# Mutating a minibinder against a Streptomyces YD repeat-containing protein

The target is a YD repeat-containing protein from Streptomyces.

Target sequence: MDVELTYDMLGARLRGIGSAAITYDQLGNRPRTLGSWTLEYDRLGTRLRSVGAAEITYSRWAGLPRTVGQWSCTHSKVASRLLCIGLLELRYDQLGSRVRAIGPLEIFYDRLGSRPHRVRLPGEAEALSDDLLLALFLVLYWQDERAAAAERR

Starting binder: MSLMEIVSSIYGAFLALRRRGRSDEEIYRRLKKVMSMYSPRERRELRRLMYRLPKDRRFQRIVERVMRELR

Co-folded model of the target and the binder:
């Protein structure tokens, strides 16, 4: 099945994953909800601490995601590249810059940019599971955070 | 959606593009495309409401450029 990713009027911010809407603060630059899940941030407002009931922890020194709810995260030894969230293996494109798949879920980017516009779940699935929705959102969220951090120098 | 909600959404999108290091020219092109969908009267009101946003010199410059080009 195919699930569309929808964006705001300028094509800048993710607004939805299929039927799961993403809301932002009134003048905001951070996601506030994903479907029925509330997003919480740390005291400084800089790191995502939880999505619904799934609490996110980070490594002390590098700030890499360490756990998501009950899932453990793994990273590459050299580049701090996220490899797995629980049992969901991340696969990257040839340049290693964009996540192309999360477990069974395939991610498709628009032709001219690095913006994901659609995801595909093979087989007879009728909807994204909560686990896949959560994993997809987090992967895209962290991918964007790393790109933004690189631009700050 | 109300005109103020439109303005807030545009500013949020601008912040995201800025954070990603997108050029003023790219942001201008995207904003011009969106603003061209509104009538001249609507664009004047949207421009007025944009001054209720937190002061942002870069955003205001791009907005003014769009308004000049679309009259």
């Amino acid at each position: 099945m195919d699930v569309e990713l929808t964006y705001d009027m300028l094509g800048a911010r993710l607004r939805g994953i299929g039927s799961a809407a993403i809301t932002y603060d009134q003048l905001g630059n951070r996601p506030r909800t994903l479907g029925s899940w509330t997003l919480e941030y740390d005291r400084l407002g800089t790191r995502l601490r939880s999505v619904g009931a799934a609490e996110i922890t980070y490594s002390r020194w590098a700030g890499l995601p360490r756990t998501v709810g009950q899932w453990s995260c793994t990273h590459s030894k050299v580049a701090s590249r996220l490899l797995c969230i629980g049992l969901l293996e991340l696969r990257y494109d040839q340049l290693g810059s964009r996540v192309r798949a999360i477990g069974p879920l395939e991610i498709f980017y628009d032709r001219l940019g690095s913006r994901p516009h659609r995801v595909r779940l093979p087989g007879e699935a009728e909807a994204l599971s909560d686990d896949l929705l959560l994993a997809l959102f987090l992967v895209l969220y962290w991918q964007d955070e790393r790109a933004a951090a690189a631009e700050r120098r | 959606m109300s005109l103020m909600e439109i303005v807030s959404s545009i500013y949020g999108a601008f912040l995201a593009l800025r954070r990603r290091g997108r050029s003023d020219e790219e942001i201008y092109r995207r904003l011009k495309k969106v603003m061209s969908m509104y009538s001249p009267r609507e664009r004047r009101e949207l421009r007025r409401l944009m001054y209720r946003l937190p002061k942002d010199r870069r955003f205001q410059r791009i907005v003014e450029r769009v308004m000049r080009e679309l009259r």

All structures and binding outcomes here are computed predictions, not measurements.

## Trial 1

Problem: The starting binder is the first reference, the design to beat, and has no reliable pose to read contacts from. What happens to binding in its I6A/S8A/L53M variant, altered in helices 1 and 3?

Solution: It likely goes down, so the reference stays. The variant also lacks a reliable pose, leaving the decline unexplained.

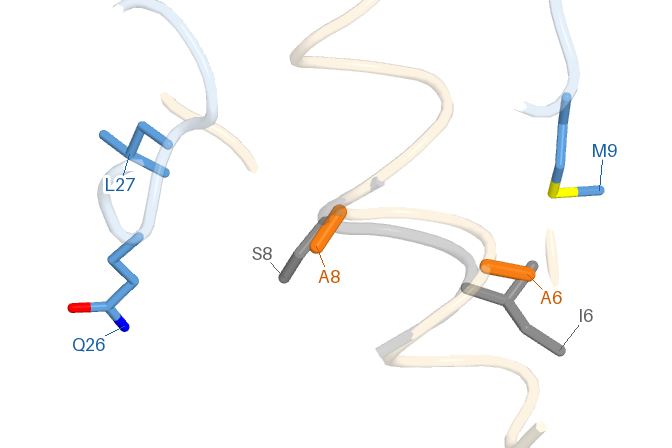
I6A and S8A near target M9, Q26 and L27, with old side chains gray, new ones orange and target residues blue. In every panel, a dashed line is a polar contact in that particular model; some don't hold up in repeat predictions, and the text doesn't count them.

## Trial 2

Problem: Binder S9, in helix 1, has no dependable contacts. True or false: S9D strengthens predicted binding.

Solution: True, and S9D is kept. In the pose that emerges, D9 forms salt bridges with target R13 and R15, rests against target D8 and M9, and hydrogen-bonds to the latter's backbone. Its own backbone bonds to target R13. Attraction to two arginines probably outweighs repulsion from target D8.

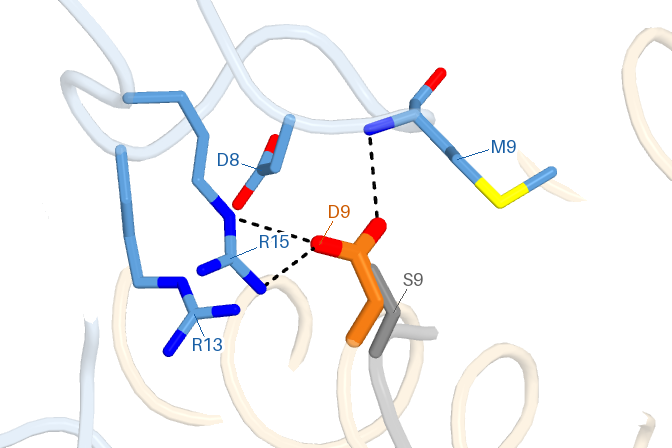
S9D with target D8, M9, R13 and R15.

## Trial 3

Problem: Binder R30, in helix 2, lies against target L10 and hydrogen-bonds to the target backbone at L10 and G11. Would you expect R30K to destabilise the complex?

Solution: Yes, the complex is likely destabilised, so R30 stays. Lysine only grazes target L10, and both bonds disappear. Charge alone seems insufficient: arginine's branched tip can bond to several backbone carbonyls at once.

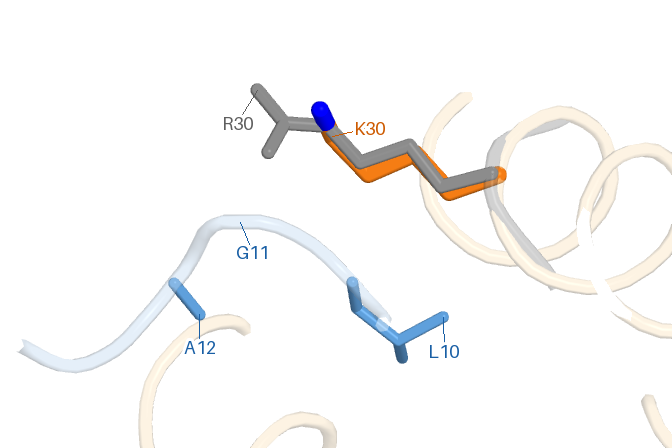
R30K with target L10, G11 and A12.

## Trial 4

Problem: Binder A13, in helix 1, sits against target L10. Would A13G help or hurt the interaction?

Solution: It is predicted to help, and joins the reference. G13 brushes target D8, L10, A12 and R13, while binder I10 gains contact with target L10, although binder Y11 and L15 lose some packing. Removing the methyl group may let the helix settle against this target loop.

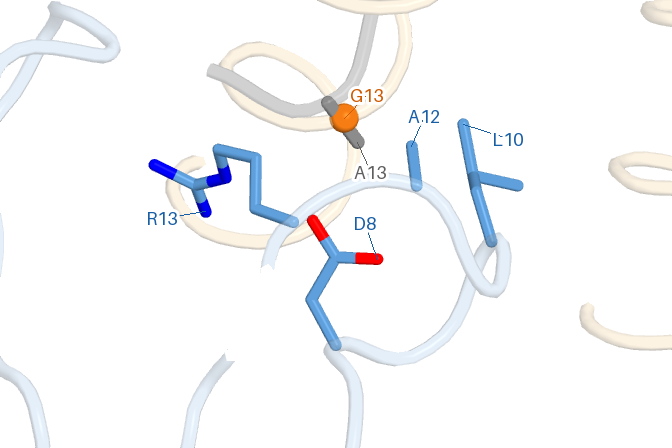
A13G with target D8, L10, A12 and R13.

## Trial 5

Problem: Binder R19, in helix 1, forms salt bridges with target D144 and E145. Binder V34 (helix 2) and Y38 (a loop) touch target M9. If you tried R19L/V34H/Y38F, what would you anticipate?

Solution: A large predicted decline, so the reference stands. No reliable pose remains. Losing the charge pairs or placing polar histidine beside methionine could be responsible, but the effects are not separated.

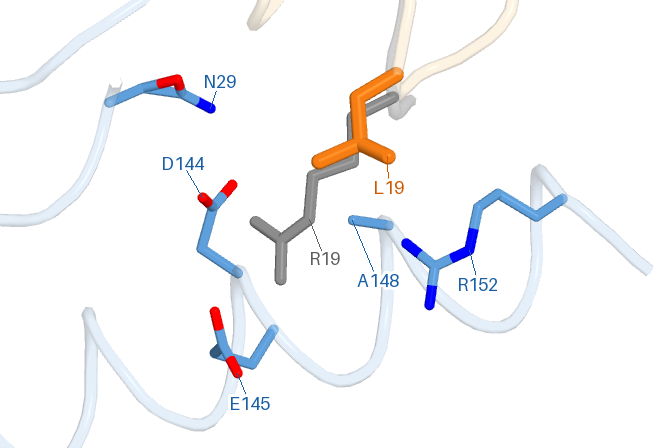
R19L with target N29, D144, E145, A148 and R152.

## Trial 6

Problem: Binder I6, in helix 1, contacts target M9, while binder M50, in helix 3, has no lasting target contact. Predict the direction in which I6V/M50F shifts affinity.

Solution: Upward; affinity likely rises, and both mutations carry forward. V6 still meets target M9 and F50 finds no regular partner, so the contacts do not explain the gain.

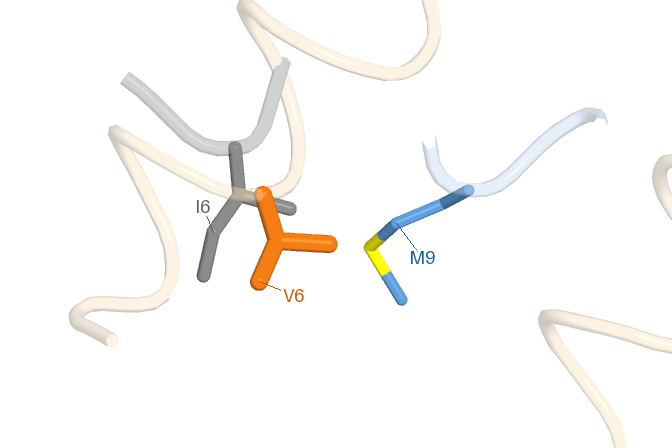
I6V with target M9.

## Trial 7

Problem: Binder G12, in helix 1, skims target R13. Binder R30 bonds to the backbone of target L10 and G11, and binder V34 meets target M9. What happens to binding in the G12E/R30L/V34M variant?

Solution: It likely falls sharply, and the variant is dropped. Its pose is uncertain. Leucine cannot supply arginine's hydrogen bonds, though crowding from either of the other mutations may also contribute.

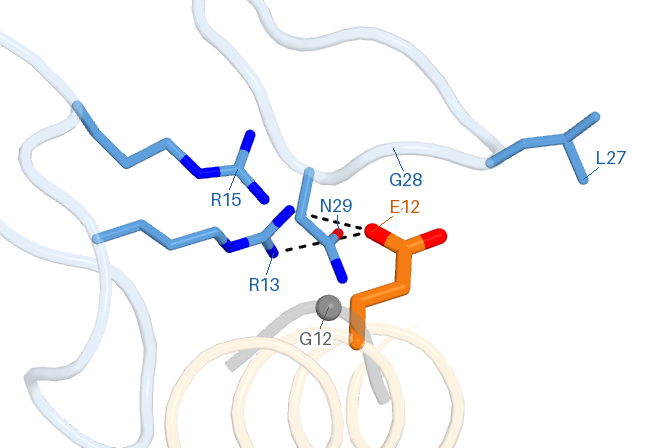
G12E with target R13, R15, L27, G28 and N29.

## Trial 8

Problem: Binder V66, in helix 4, makes no consistent target contact. True or false: V66A strengthens predicted binding.

Solution: False; predicted binding is essentially unchanged, and V66 stays. Binder Y11 regains contact with target L27, but A66 lies away from the interface, which probably explains the indifference.

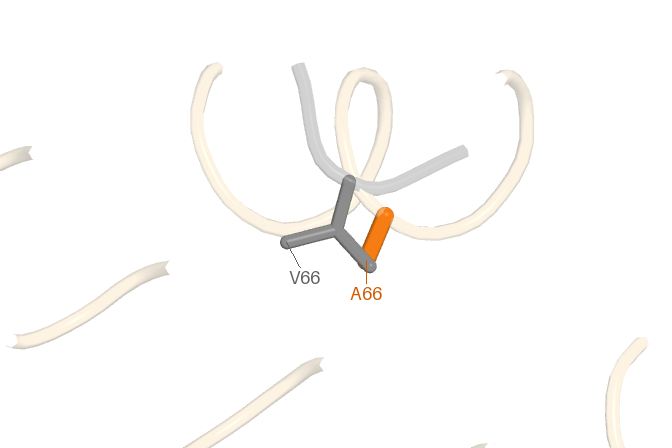
V66A, with no target residue near enough to draw.

## Trial 9

Problem: Binder Y28, in helix 2, has no regular target partner, while binder Y38 leans on target M9. Would you expect Y28F/Y38F to destabilise the complex?

Solution: No, the complex is likely stabilised, and both mutations are kept. F38 still contacts target M9, binder I10 no longer does, and F28 remains unengaged. Shedding a hydroxyl may suit nonpolar surroundings, but neither mutation can be credited alone.

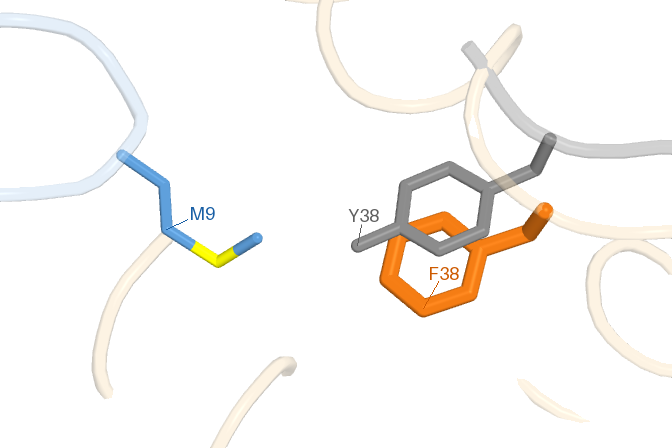
Y38F with target M9.

## Trial 10

Problem: Binder G21, in a loop, grazes target E151, and binder R30 holds the backbone of target L10 and G11. Would G21K/R30V help or hurt?

Solution: It is predicted to hurt badly, so the reference holds. K21 lies against target E151 and V30 against target L10, but the backbone bonds are gone. Their loss is a plausible cause, as with R30K.

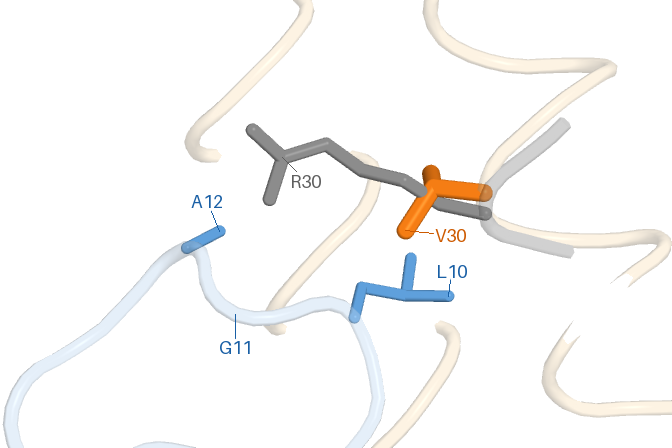
R30V with target L10, G11 and A12.

## Trial 11

Problem: Binder G13 lightly contacts target D8, L10, A12 and R13, and binder G21 brushes target E151. If you tried G13F/G21N, what would you anticipate?

Solution: A steep decline in modelled binding; neither mutation is kept. The binder has no trustworthy placement. A ring probably cannot fit where glycine outperforms even alanine, although G21N may contribute.

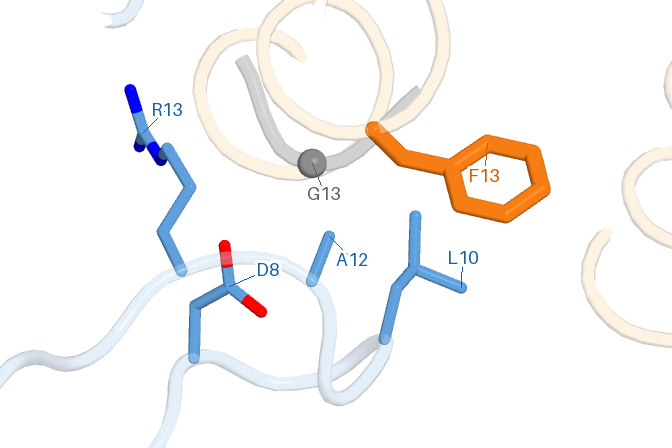
G13F with target D8, L10, A12 and R13.

## Trial 12

Problem: In helix 1, binder L17 nestles against target L10 and A12, while binder R19 pairs with target D144 and E145. Predict the direction in which L17V/R19A shifts affinity.

Solution: Downward; affinity likely drops a long way, and the reference stays. V17 only skims target A12, and A19 offers just a backbone hydrogen bond to target R152. A new salt bridge from binder R22 to target E151 apparently cannot offset the lost packing and charge pairs.

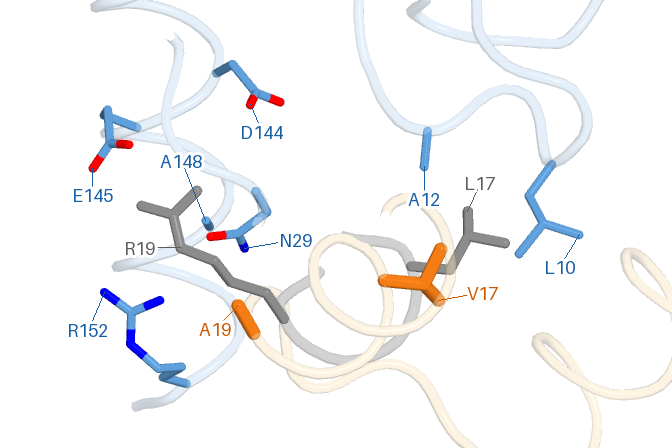
R19A and L17V with target L10, A12, D144, E145 and R152.

## Trial 13

Problem: Binder S8 bonds to the backbone of target Q26, and binder R30 to that of target L10 and G11. Binder P54, in a loop, rests on target L27. What happens to binding in the S8N/R30H/P54F variant?

Solution: It likely goes far down, so all three are discarded. H30 still contacts target L10, while N8 and F54 merely brush target R13 and L27, respectively. The missing hydrogen bonds may explain much of the decline.

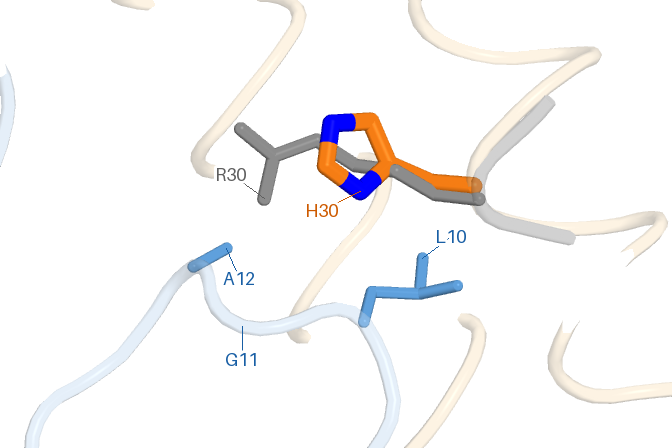
R30H with target L10, G11 and A12.

## Trial 14

Problem: Binder D9 contacts target D8 and M9 and forms salt bridges with target R13 and R15. True or false: D9S strengthens predicted binding.

Solution: False; predicted binding gets much weaker, and D9 stays. Serine retains the packing and backbone bond with target M9 but loses both arginines, suggesting that the negative charge is what matters.

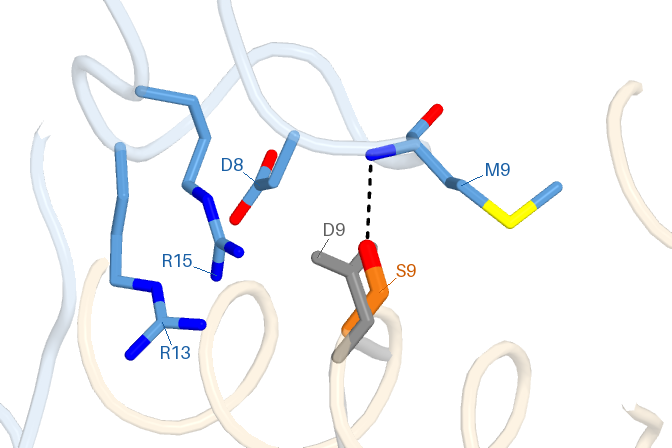
D9S with target D8, M9, R13 and R15.

## Trial 15

Problem: Binder L53, in helix 3, grazes target L27, on which binder P54 rests. Binder Q60, in helix 4, has no lasting target contact. Would you expect L53H/P54I/Q60R to destabilise the complex?

Solution: No, the complex is likely stabilised, and this becomes the reference. H53 still grazes target L27, while I54 and R60 have no regular partners. Binder S8 gains packing with target Q26, and binder I10 loses it with target L10. These shifts offer no clear explanation.

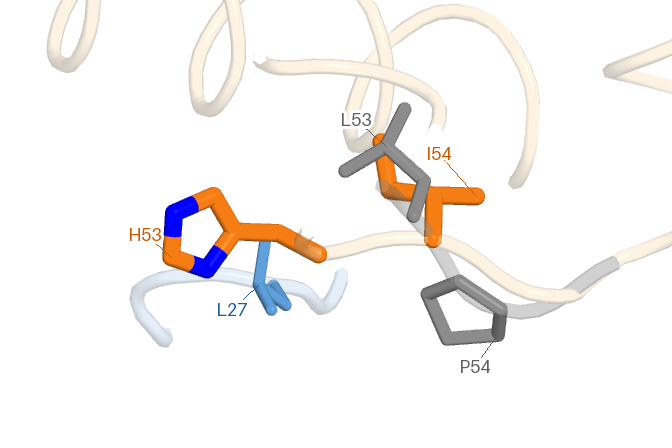
P54I and L53H with target L27.

## Trial 16

Problem: Binder L15, in helix 1, lies across target G28 and N29. Would L15H help or hurt?

Solution: It is predicted to hurt greatly, so L15 stays. Histidine hydrogen-bonds to target N29 but gives up leucine's packing, and binder S8 and Y11 lose packing with target Q26 and L27. A snug nonpolar fit seems worth more here than the added bond.

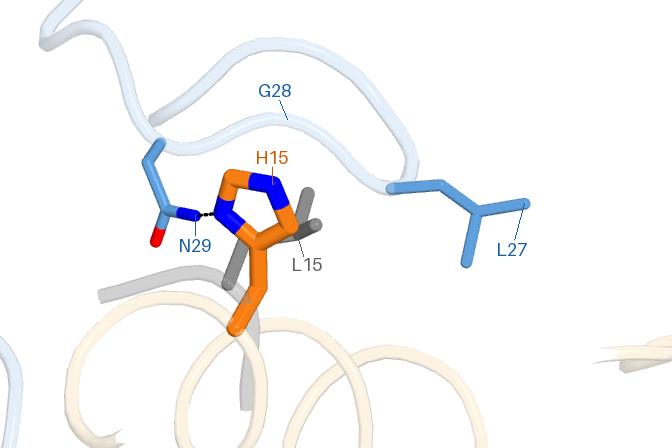
L15H with target L27, G28 and N29.

## What the target wants

The best design carries I6V/S9D/A13G/Y28F/Y38F/M50F/L53H/P54I/Q60R. It is predicted to bind far better than the start, with a confidently modelled interface.

Final binder: MSLMEVVSDIYGGFLALRRRGRSDEEIFRRLKKVMSMFSPRERRELRRLFYRHIKDRRFRRIVERVMRELR

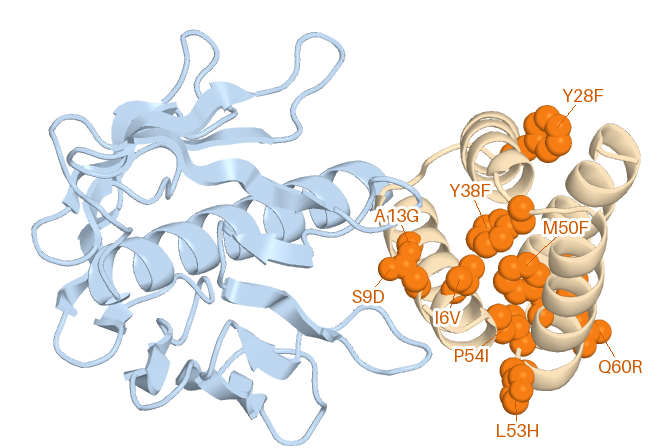
The whole final complex, target pale blue and binder pale orange, with side chains that differ from the start as orange spheres.

The predictions favor an interface built on binder helices 1 and 2. Single mutations support four binder choices: aspartate at 9 facing target R13 and R15, glycine at 13 against the target loop, leucine at 15 over target G28 and N29, and arginine at 30 bonding to the backbone of target L10 and G11.

Combined mutations suggest, less directly, keeping a full-sized leucine at binder position 17 and arginine at 19 opposite target D144 and E145. In the final model, binder R20 also pairs with target D144, and binder S8 bonds to the backbone of target Q26. Hydrophobic binder residues cover the rest: V6 and V34 on target M9, L31 on target L10, and Y11 on target L27.

The predictions argue against removing the binder's charge at 9, putting histidine at 15, or replacing R30 even with lysine, and probably against adding bulk at 13.